Antibody variants against a DUF2958 domain-containing protein

The target is a DUF2958 domain-containing protein from Candidatus Sulfurimonas baltica.

Target sequence: MKLMTEELKKQFPKLGATDGQPMRERVVYAKFFDPSGSWTWYAFEFDTKDEFFGLVDGFEKELGSFSLREMQSVKGPFGLGIERDLYFGQPKVGDIKRLAEWLKDWEDAEKRYG

Starting antibody VH and VL, each numbered sequentially: VH: QVQLQESGPGLVKPSETLSLTCTVSGFSARSNSVHWVRQAPGKGLEWLGVIFTSGTTTYNTPFTSRLTISVDTSKNQFSLKLSSVTAADTAVYYCARPEVMVLLHWGQGTLVTVSS VL: EIVLTQSPDFQSVTPKEKVTITCRASQSVNSYLHWYQQKPDQSPKLLIKHASVLESGIPSRFSGSGSGTDFTLTINSLEAEDAATYYCQQWYSLPFTFGQGTKLEIK

Modelled complex:
Amino acid sequence: MKLMTEELKKQFPKLGATDGQPMRERVVYAKFFDPSGSWTWYAFEFDTKDEFFGLVDGFEKELGSFSLREMQSVKGPFGLGIERDLYFGQPKVGDIKRLAEWLKDWEDAEKRYG
Amino acid sequence: QVQLQESGPGLVKPSETLSLTCTVSGFSARSNSVHWVRQAPGKGLEWLGVIFTSGTTTYNTPFTSRLTISVDTSKNQFSLKLSSVTAADTAVYYCARPEVMVLLHWGQGTLVTVSS
Amino acid sequence: EIVLTQSPDFQSVTPKEKVTITCRASQSVNSYLHWYQQKPDQSPKLLIKHASVLESGIPSRFSGSGSGTDFTLTINSLEAEDAATYYCQQWYSLPFTFGQGTKLEIK
């Protein structure tokens, strides 16, 4: 499965472009996941080559950078790798139920520390 | 290109605090976690802990009472402090940046000797 | 915590031989198992990631296999520069752990 297409690449804002947007209003342009585990990547921004910025749901939910090339190199049980959720759409963070608790905590922390 | 470099005093007296800095370039400390690993002379690798981008830390069990990992994002620097050191804490200390689910980028390491 | 046990601890090997090193996990780590090479006075160098994926720049004589609890690193026609200590490391759960190491020496 292709994690990135030329069509999808064009839809992403560049790195840094979502700075200053309220977190709940940021658009997730692609969701990637490891079908053999619980790891999920919600991508907000892409540099058109390799680097995403977004939310990584692994051991902790954390904002950070992650690499297209690195995701393409992951191999799980039965030869499965990281997949792109083809039916996820492009929701705002605020509309993703699975992220609701994280979002509340993030927004509370933002009020305290900016 | 991603680079990490550890620095610190090299020699620490018993019972004092070991203090190290990891200066990074080619990536932002604001958006990347960093792990610390050490290796006593002639021994294997020992994972010490991680600081996540949220500022949350997780430490390996033997170190939970003595270890502090922190970050200064304005300086692109991570720090490690290990209190109440003994000769058993003599080791090469590494900082490392993960790629997706693996530690790929390692610093060169810095030897810290605990001796009177 | 997940314990990784490597075998053997030490092996003296002849160039061009096939070398096999095993890593057994105390519980399943899926494919979140990595192999590092470390030469004296150097930092660890990633060889194989995610059990079987060769890292860029690593010679094709290195390969990895396995999933779950049993993993193998293979050097297919050993070269002199492959004398080093090899570590497996799991990325399945915190705390992350390494195997105790396998030292390869040239006869």

All structures and binding verdicts here are computed predictions, not measurements.

Problem: The starting design is the first template. Its VH F52 lies against target E60 and E62, VL H50 against target V74, and VL W91 against target W39 and F59. How does combining VH F52K, VL H50D and VL W91F fare?

Solution: The variant is a poorer predicted binder. It has no reliable modeled placement, so contacts cannot explain why.

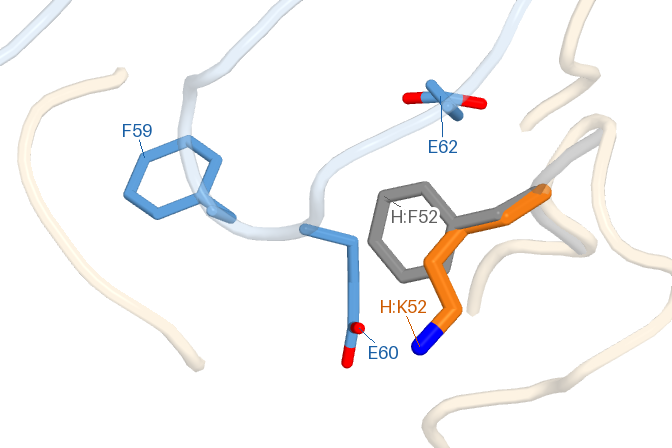
VH F52K on the template's pose, with the old side chain gray, the new orange, and target F59, E60 and E62 blue. These views use one predicted model apiece and draw its polar contacts as dashes; only those that persist from model to model count as bonds in the text.

Problem: VL V53 rests on target S73. What does V53T do?

Solution: Predicted binding is greatly improved, and this becomes the template. Threonine, similar in size but bearing a hydroxyl, hydrogen-bonds to the target K75 backbone. That may settle the wider interface, as VH E99 gains target S67 and VH L104 reaches target E70.

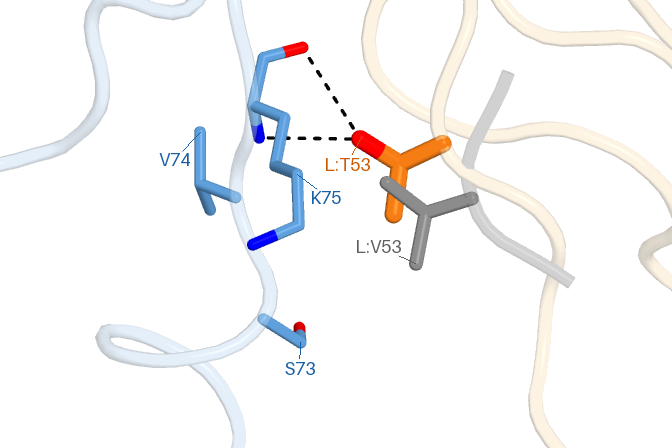
VL V53T beside target S73, V74 and K75.

Problem: VL W91 contacts target W39 and F59. How does W91F fare alone?

Solution: It is strongly disfavored by the calculation. Phenylalanine keeps both partners, but the newly gained VH contacts disappear. The smaller ring may seat the antibody differently.

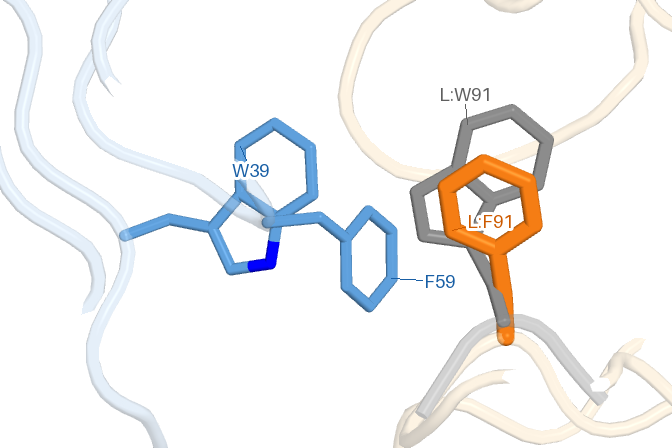
VL W91F with target W39 and F59.

Problem: VH S54 hydrogen-bonds to target E60. What follows from S54G?

Solution: The variant is predicted to bind much more weakly. Glycine only grazes target A109, and VH F52 leaves target F59. The missing hydroxyl probably helps anchor this loop.

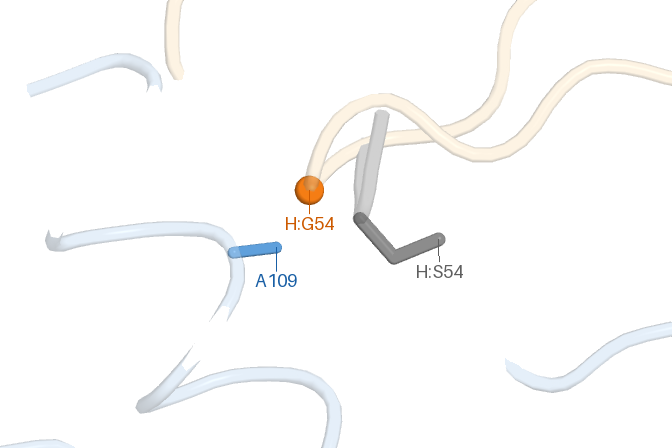
VH S54G near target A109, with the template laid onto the new pose.

Problem: VH E99 touches target S67 and E70 and bonds to the S67 backbone. What does E99I do?

Solution: Predicted binding is sharply reduced. Isoleucine meets target F66, but its side chain cannot hydrogen-bond, and VH S31 loses target G64 and S65. These losses apparently outweigh gains elsewhere.

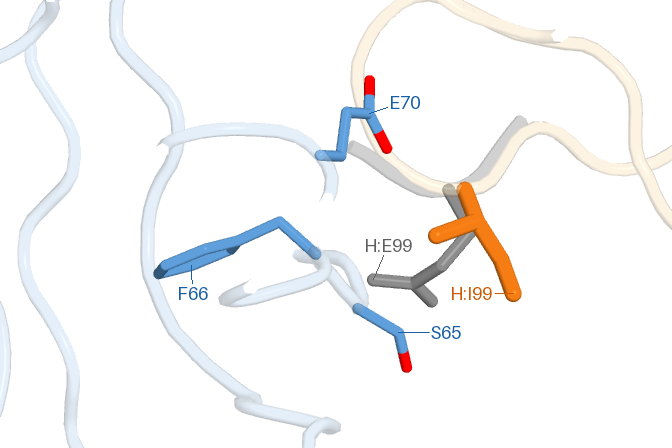
VH E99I with target S65, F66 and E70, the template overlaid on the new pose.

Problem: VL Y92 only brushes target F59. How does Y92N compare?

Solution: It is less likely to bind, by the model. Asparagine is equally peripheral, but VL N30 loses its bond to the target S36 backbone, suggesting an indirect effect.

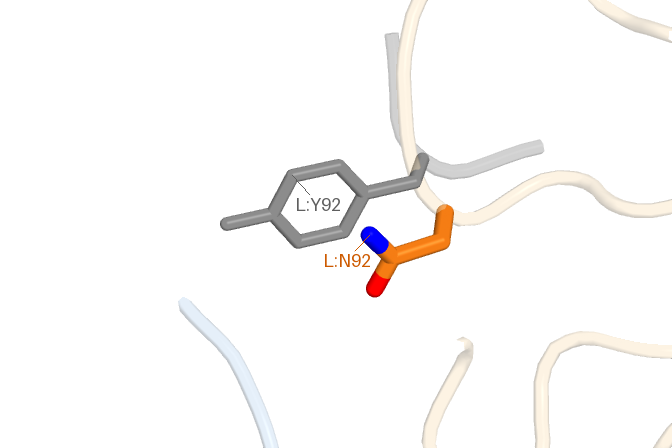
VL Y92N, with no target residue close enough to draw.

Problem: VL L94 sits against target F59. What happens with L94V?

Solution: This is a far poorer predicted binder, with no dependable pose. Shorter valine may cover the aromatic ring less well.

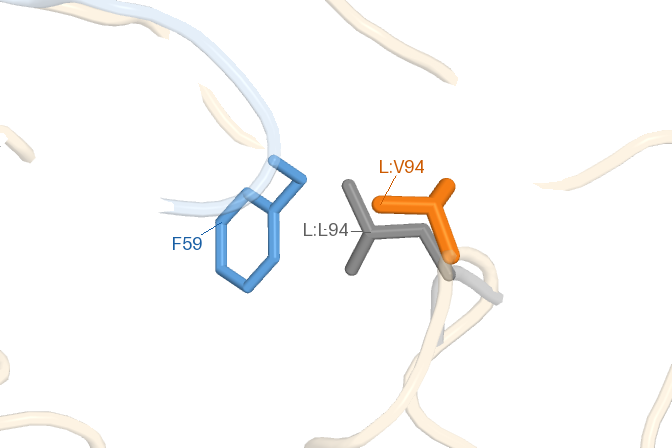
VL L94V with target F59.

Problem: VH M101, in CDR-H3, lies on target W39 and W41. How does M101F fare?

Solution: The calculation strongly disfavors it. Phenylalanine keeps both partners and adds target V74 and I82, while VH L104 loses target E70. A rigid ring may fit less comfortably than flexible methionine despite touching more.

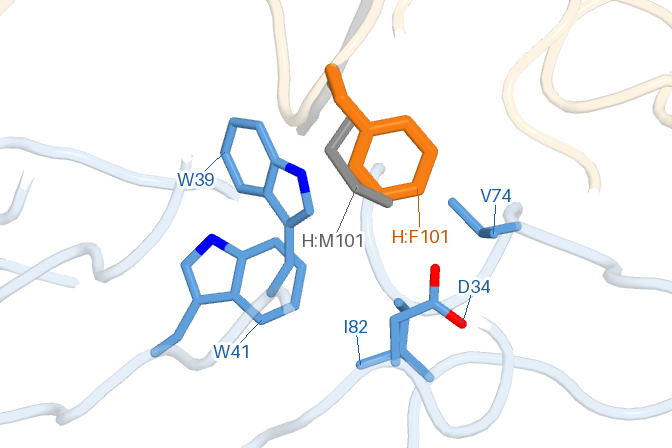
VH M101F among target D34, W39, W41, V74 and I82.

Problem: VL S93 makes glancing contact with target F59. What does S93T do?

Solution: Predicted binding is greatly reduced. Threonine stays marginal, yet VH F52 loses target F59 and VH E99 loses target S67. The branched side chain perhaps shifts the loop.

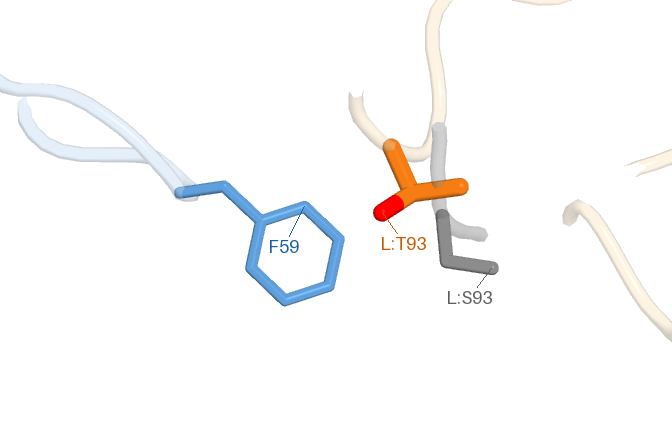
VL S93T near target F59.

Problem: VH S33 skims target E62, VH M101 contacts target W39 and W41, and VL S52 skims target K75. What comes of VH S33G, VH M101T and VL S52Y together?

Solution: By the model, binding is far less likely. No trustworthy pose emerges, and no single mutation can be blamed.

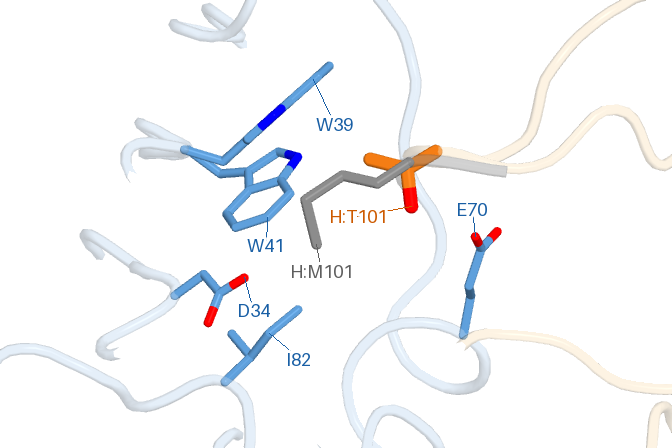
VH M101T with target D34, W39, W41, E70 and I82.

Problem: VH S31 touches target F53 and G64 and bonds to S65. VH E99 contacts target S67 and E70, and VL Y92 brushes target F59. How do VH S31R, VH E99I and VL Y92N fare together?

Solution: The variant is predicted to bind more tightly, and all three mutations enter the template. VH R31 forms salt bridges with target D19 and E45 while keeping F53 and the S65 backbone bond. VH I99 rests on target E70, and VL N92 stays peripheral. Those two mutations are each disfavored alone, so the salt bridges plausibly help, though S31R is never tested separately.

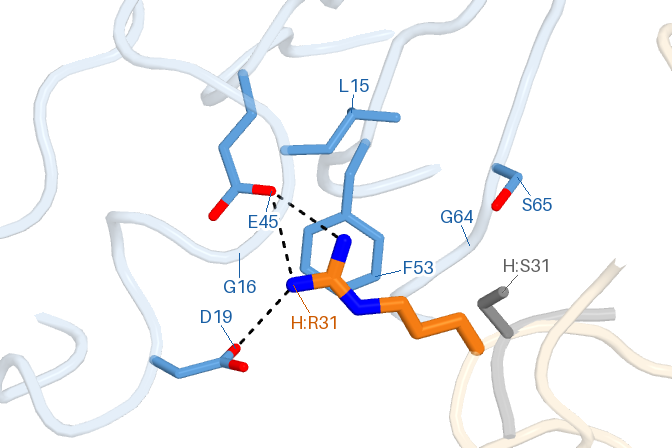
VH S31R with target D19, E45, F53 and S65.

Problem: VL F96 leans on target F59. What is the effect of F96L?

Solution: It gives a better predicted binder and is carried forward. Leucine retains the contact, and VH F52 regains target F59, possibly because the smaller side chain leaves room.

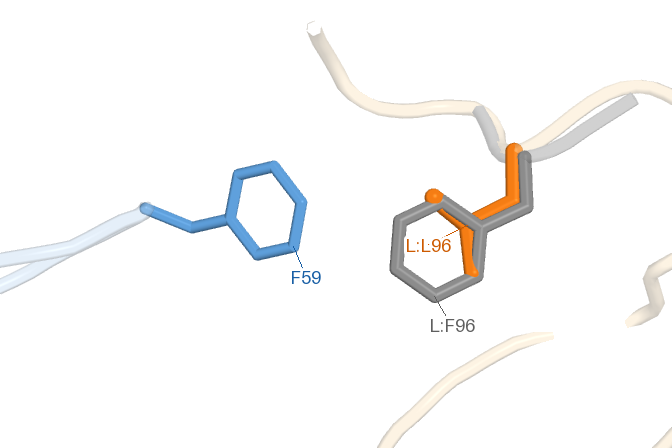
VL F96L beside target F59.

Problem: VH F52 covers target F59, E60 and E62, VL N30 grazes target S36, and VL S93 grazes target F59. What follows from VH F52P with VL N30D and S93R?

Solution: Predicted binding falls steeply. Proline scarcely reaches target E62, and neighboring VH T53 and S54 lose hydrogen bonds. VL D30 stays marginal, while VL R93 meets target F59. Disruption of CDR-H2 is one plausible cause.

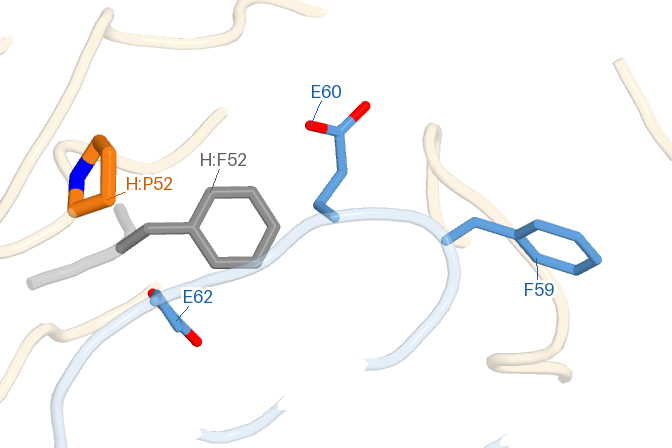
VH F52P with target F59, E60 and E62.

Problem: VH R31 pairs with target D19 and E45, VL Y32 contacts target D34 and W39, and VL L94 touches target F59. How does VH R31S with VL Y32H and L94V compare?

Solution: It is a much poorer predicted binder. The salt bridges vanish, and VL H32 keeps a hydrogen bond to target D34 but loses tyrosine's packing. Valine still reaches target F59. Several losses may add up.

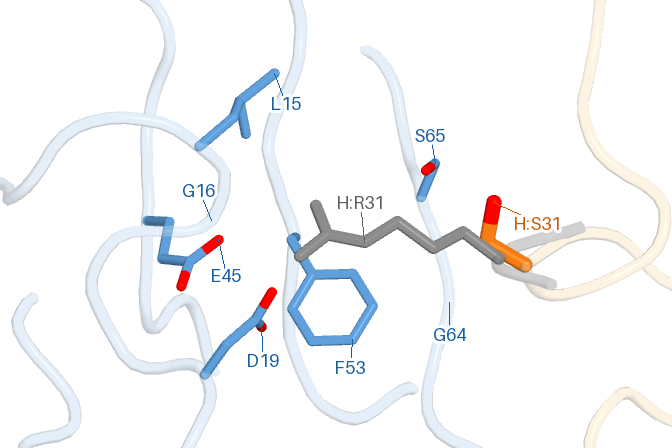
VH R31S with target D19, E45, F53 and S65.

Problem: VH S33 skims target E62, VH F52 covers target F59, E60 and E62, and VL S31 borders target K75 to P77. What do VH S33K, VH F52M and VL S31G do together?

Solution: The combination is heavily disfavored by the calculation. Lysine gains a salt bridge to target E62, but methionine misses target F59, glycine only grazes target P77, and VH S54 releases target E60. The new charge pair seemingly cannot compensate.

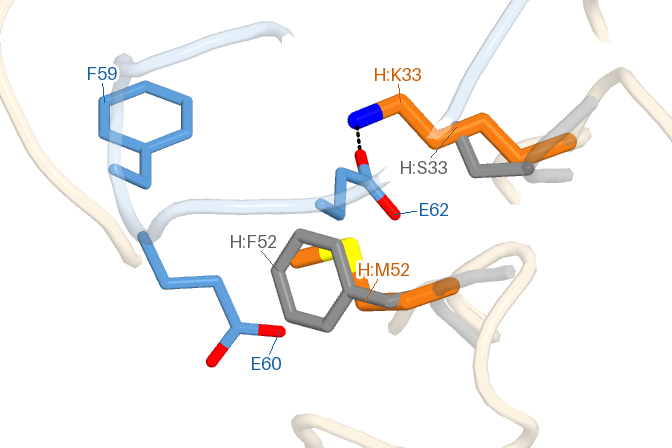
VH F52M and S33K with target F59, E60 and E62.

Problem: VH I99 touches target E70, VL N30 grazes target S36, and VL L94 contacts target F59. How does VH I99F with VL N30G and L94N fare?

Solution: Much weaker binding is predicted. Phenylalanine spreads over target S65, F66, S67 and E70, glycine makes no lasting contact, and VH T53 loses hydrogen bonds. Added bulk, or polar asparagine against target F59, could be responsible.

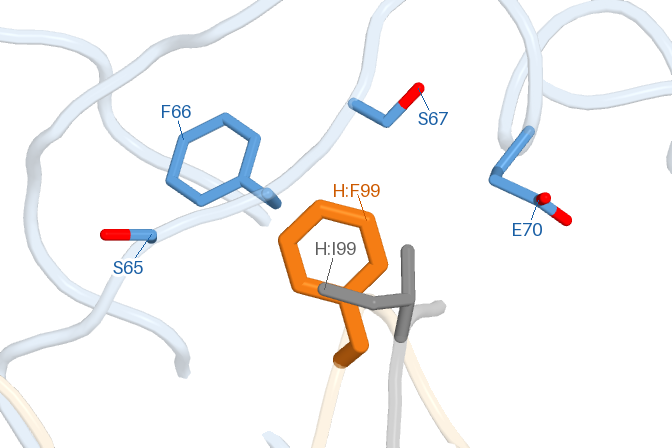
VH I99F with target S65, F66, S67 and E70.

Problem: VH T53 hydrogen-bonds to target E62 and the L63 backbone. What does T53N do?

Solution: The variant is far less likely to bind, by the model. Asparagine still touches target L63 but makes none of those bonds, and VH S54 loses target E60. Threonine's geometry seems to matter beyond its polarity.

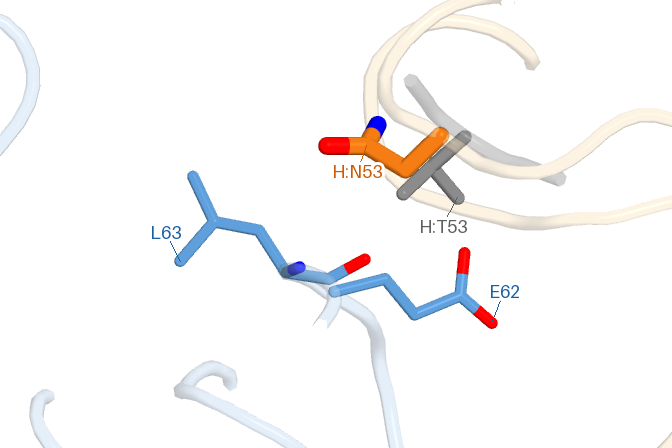
VH T53N beside target E62 and L63.

Problem: VL K49, in the framework, forms a salt bridge with target E70. How does K49R compare?

Solution: Predicted binding is greatly reduced. The bridge survives, but VH L104 loses target E70, VH S54 loses target E60, and VL Y32 loses target W39. Bulkier arginine may nudge the interface out of place.

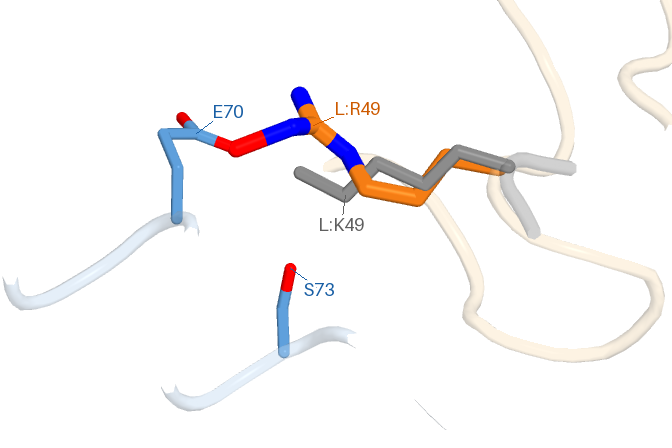
VL K49R with target E70 and S73.

The best design overall carries VH S31R and E99I with VL V53T, Y92N and F96L. It is a far better predicted binder than the start, with a confidently modeled interface.

Final sequence: VH: QVQLQESGPGLVKPSETLSLTCTVSGFSARRNSVHWVRQAPGKGLEWLGVIFTSGTTTYNTPFTSRLTISVDTSKNQFSLKLSSVTAADTAVYYCARPIVMVLLHWGQGTLVTVSS VL: EIVLTQSPDFQSVTPKEKVTITCRASQSVNSYLHWYQQKPDQSPKLLIKHASTLESGIPSRFSGSGSGTDFTLTINSLEAEDAATYYCQQWNSLPLTFGQGTKLEIK

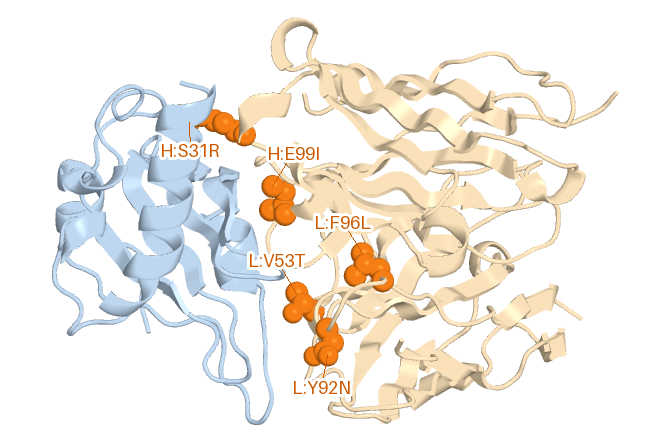
The final complex, with the target pale blue, the binder pale orange, and side chains that differ from the start as orange spheres.

Against this target, the predictions favor well-fitted hydrophobic side chains around target W39, W41 and F59: aromatic VH F52, VL Y32 and VL W91, leucines at VL 94 and 96, and VH V100 beside flexible VH M101. The target's acidic residues take polar partners, with VH R31 at D19 and E45, VH T53 and S54 at E62 and E60, and VL K49 at E70. Threonine at VL 53 supplies a hydrogen bond to the target backbone.

The predictions disfavor shrinking VL W91 or L94, placing phenylalanine at VH 101, enlarging VL K49 or S93, and removing the hydroxyls of VH T53 or S54. VH I99 and VL N92 are favored only in combination with VH R31. Neither extra contacts nor a conserved charge ensures better predicted binding when the surrounding contacts give way.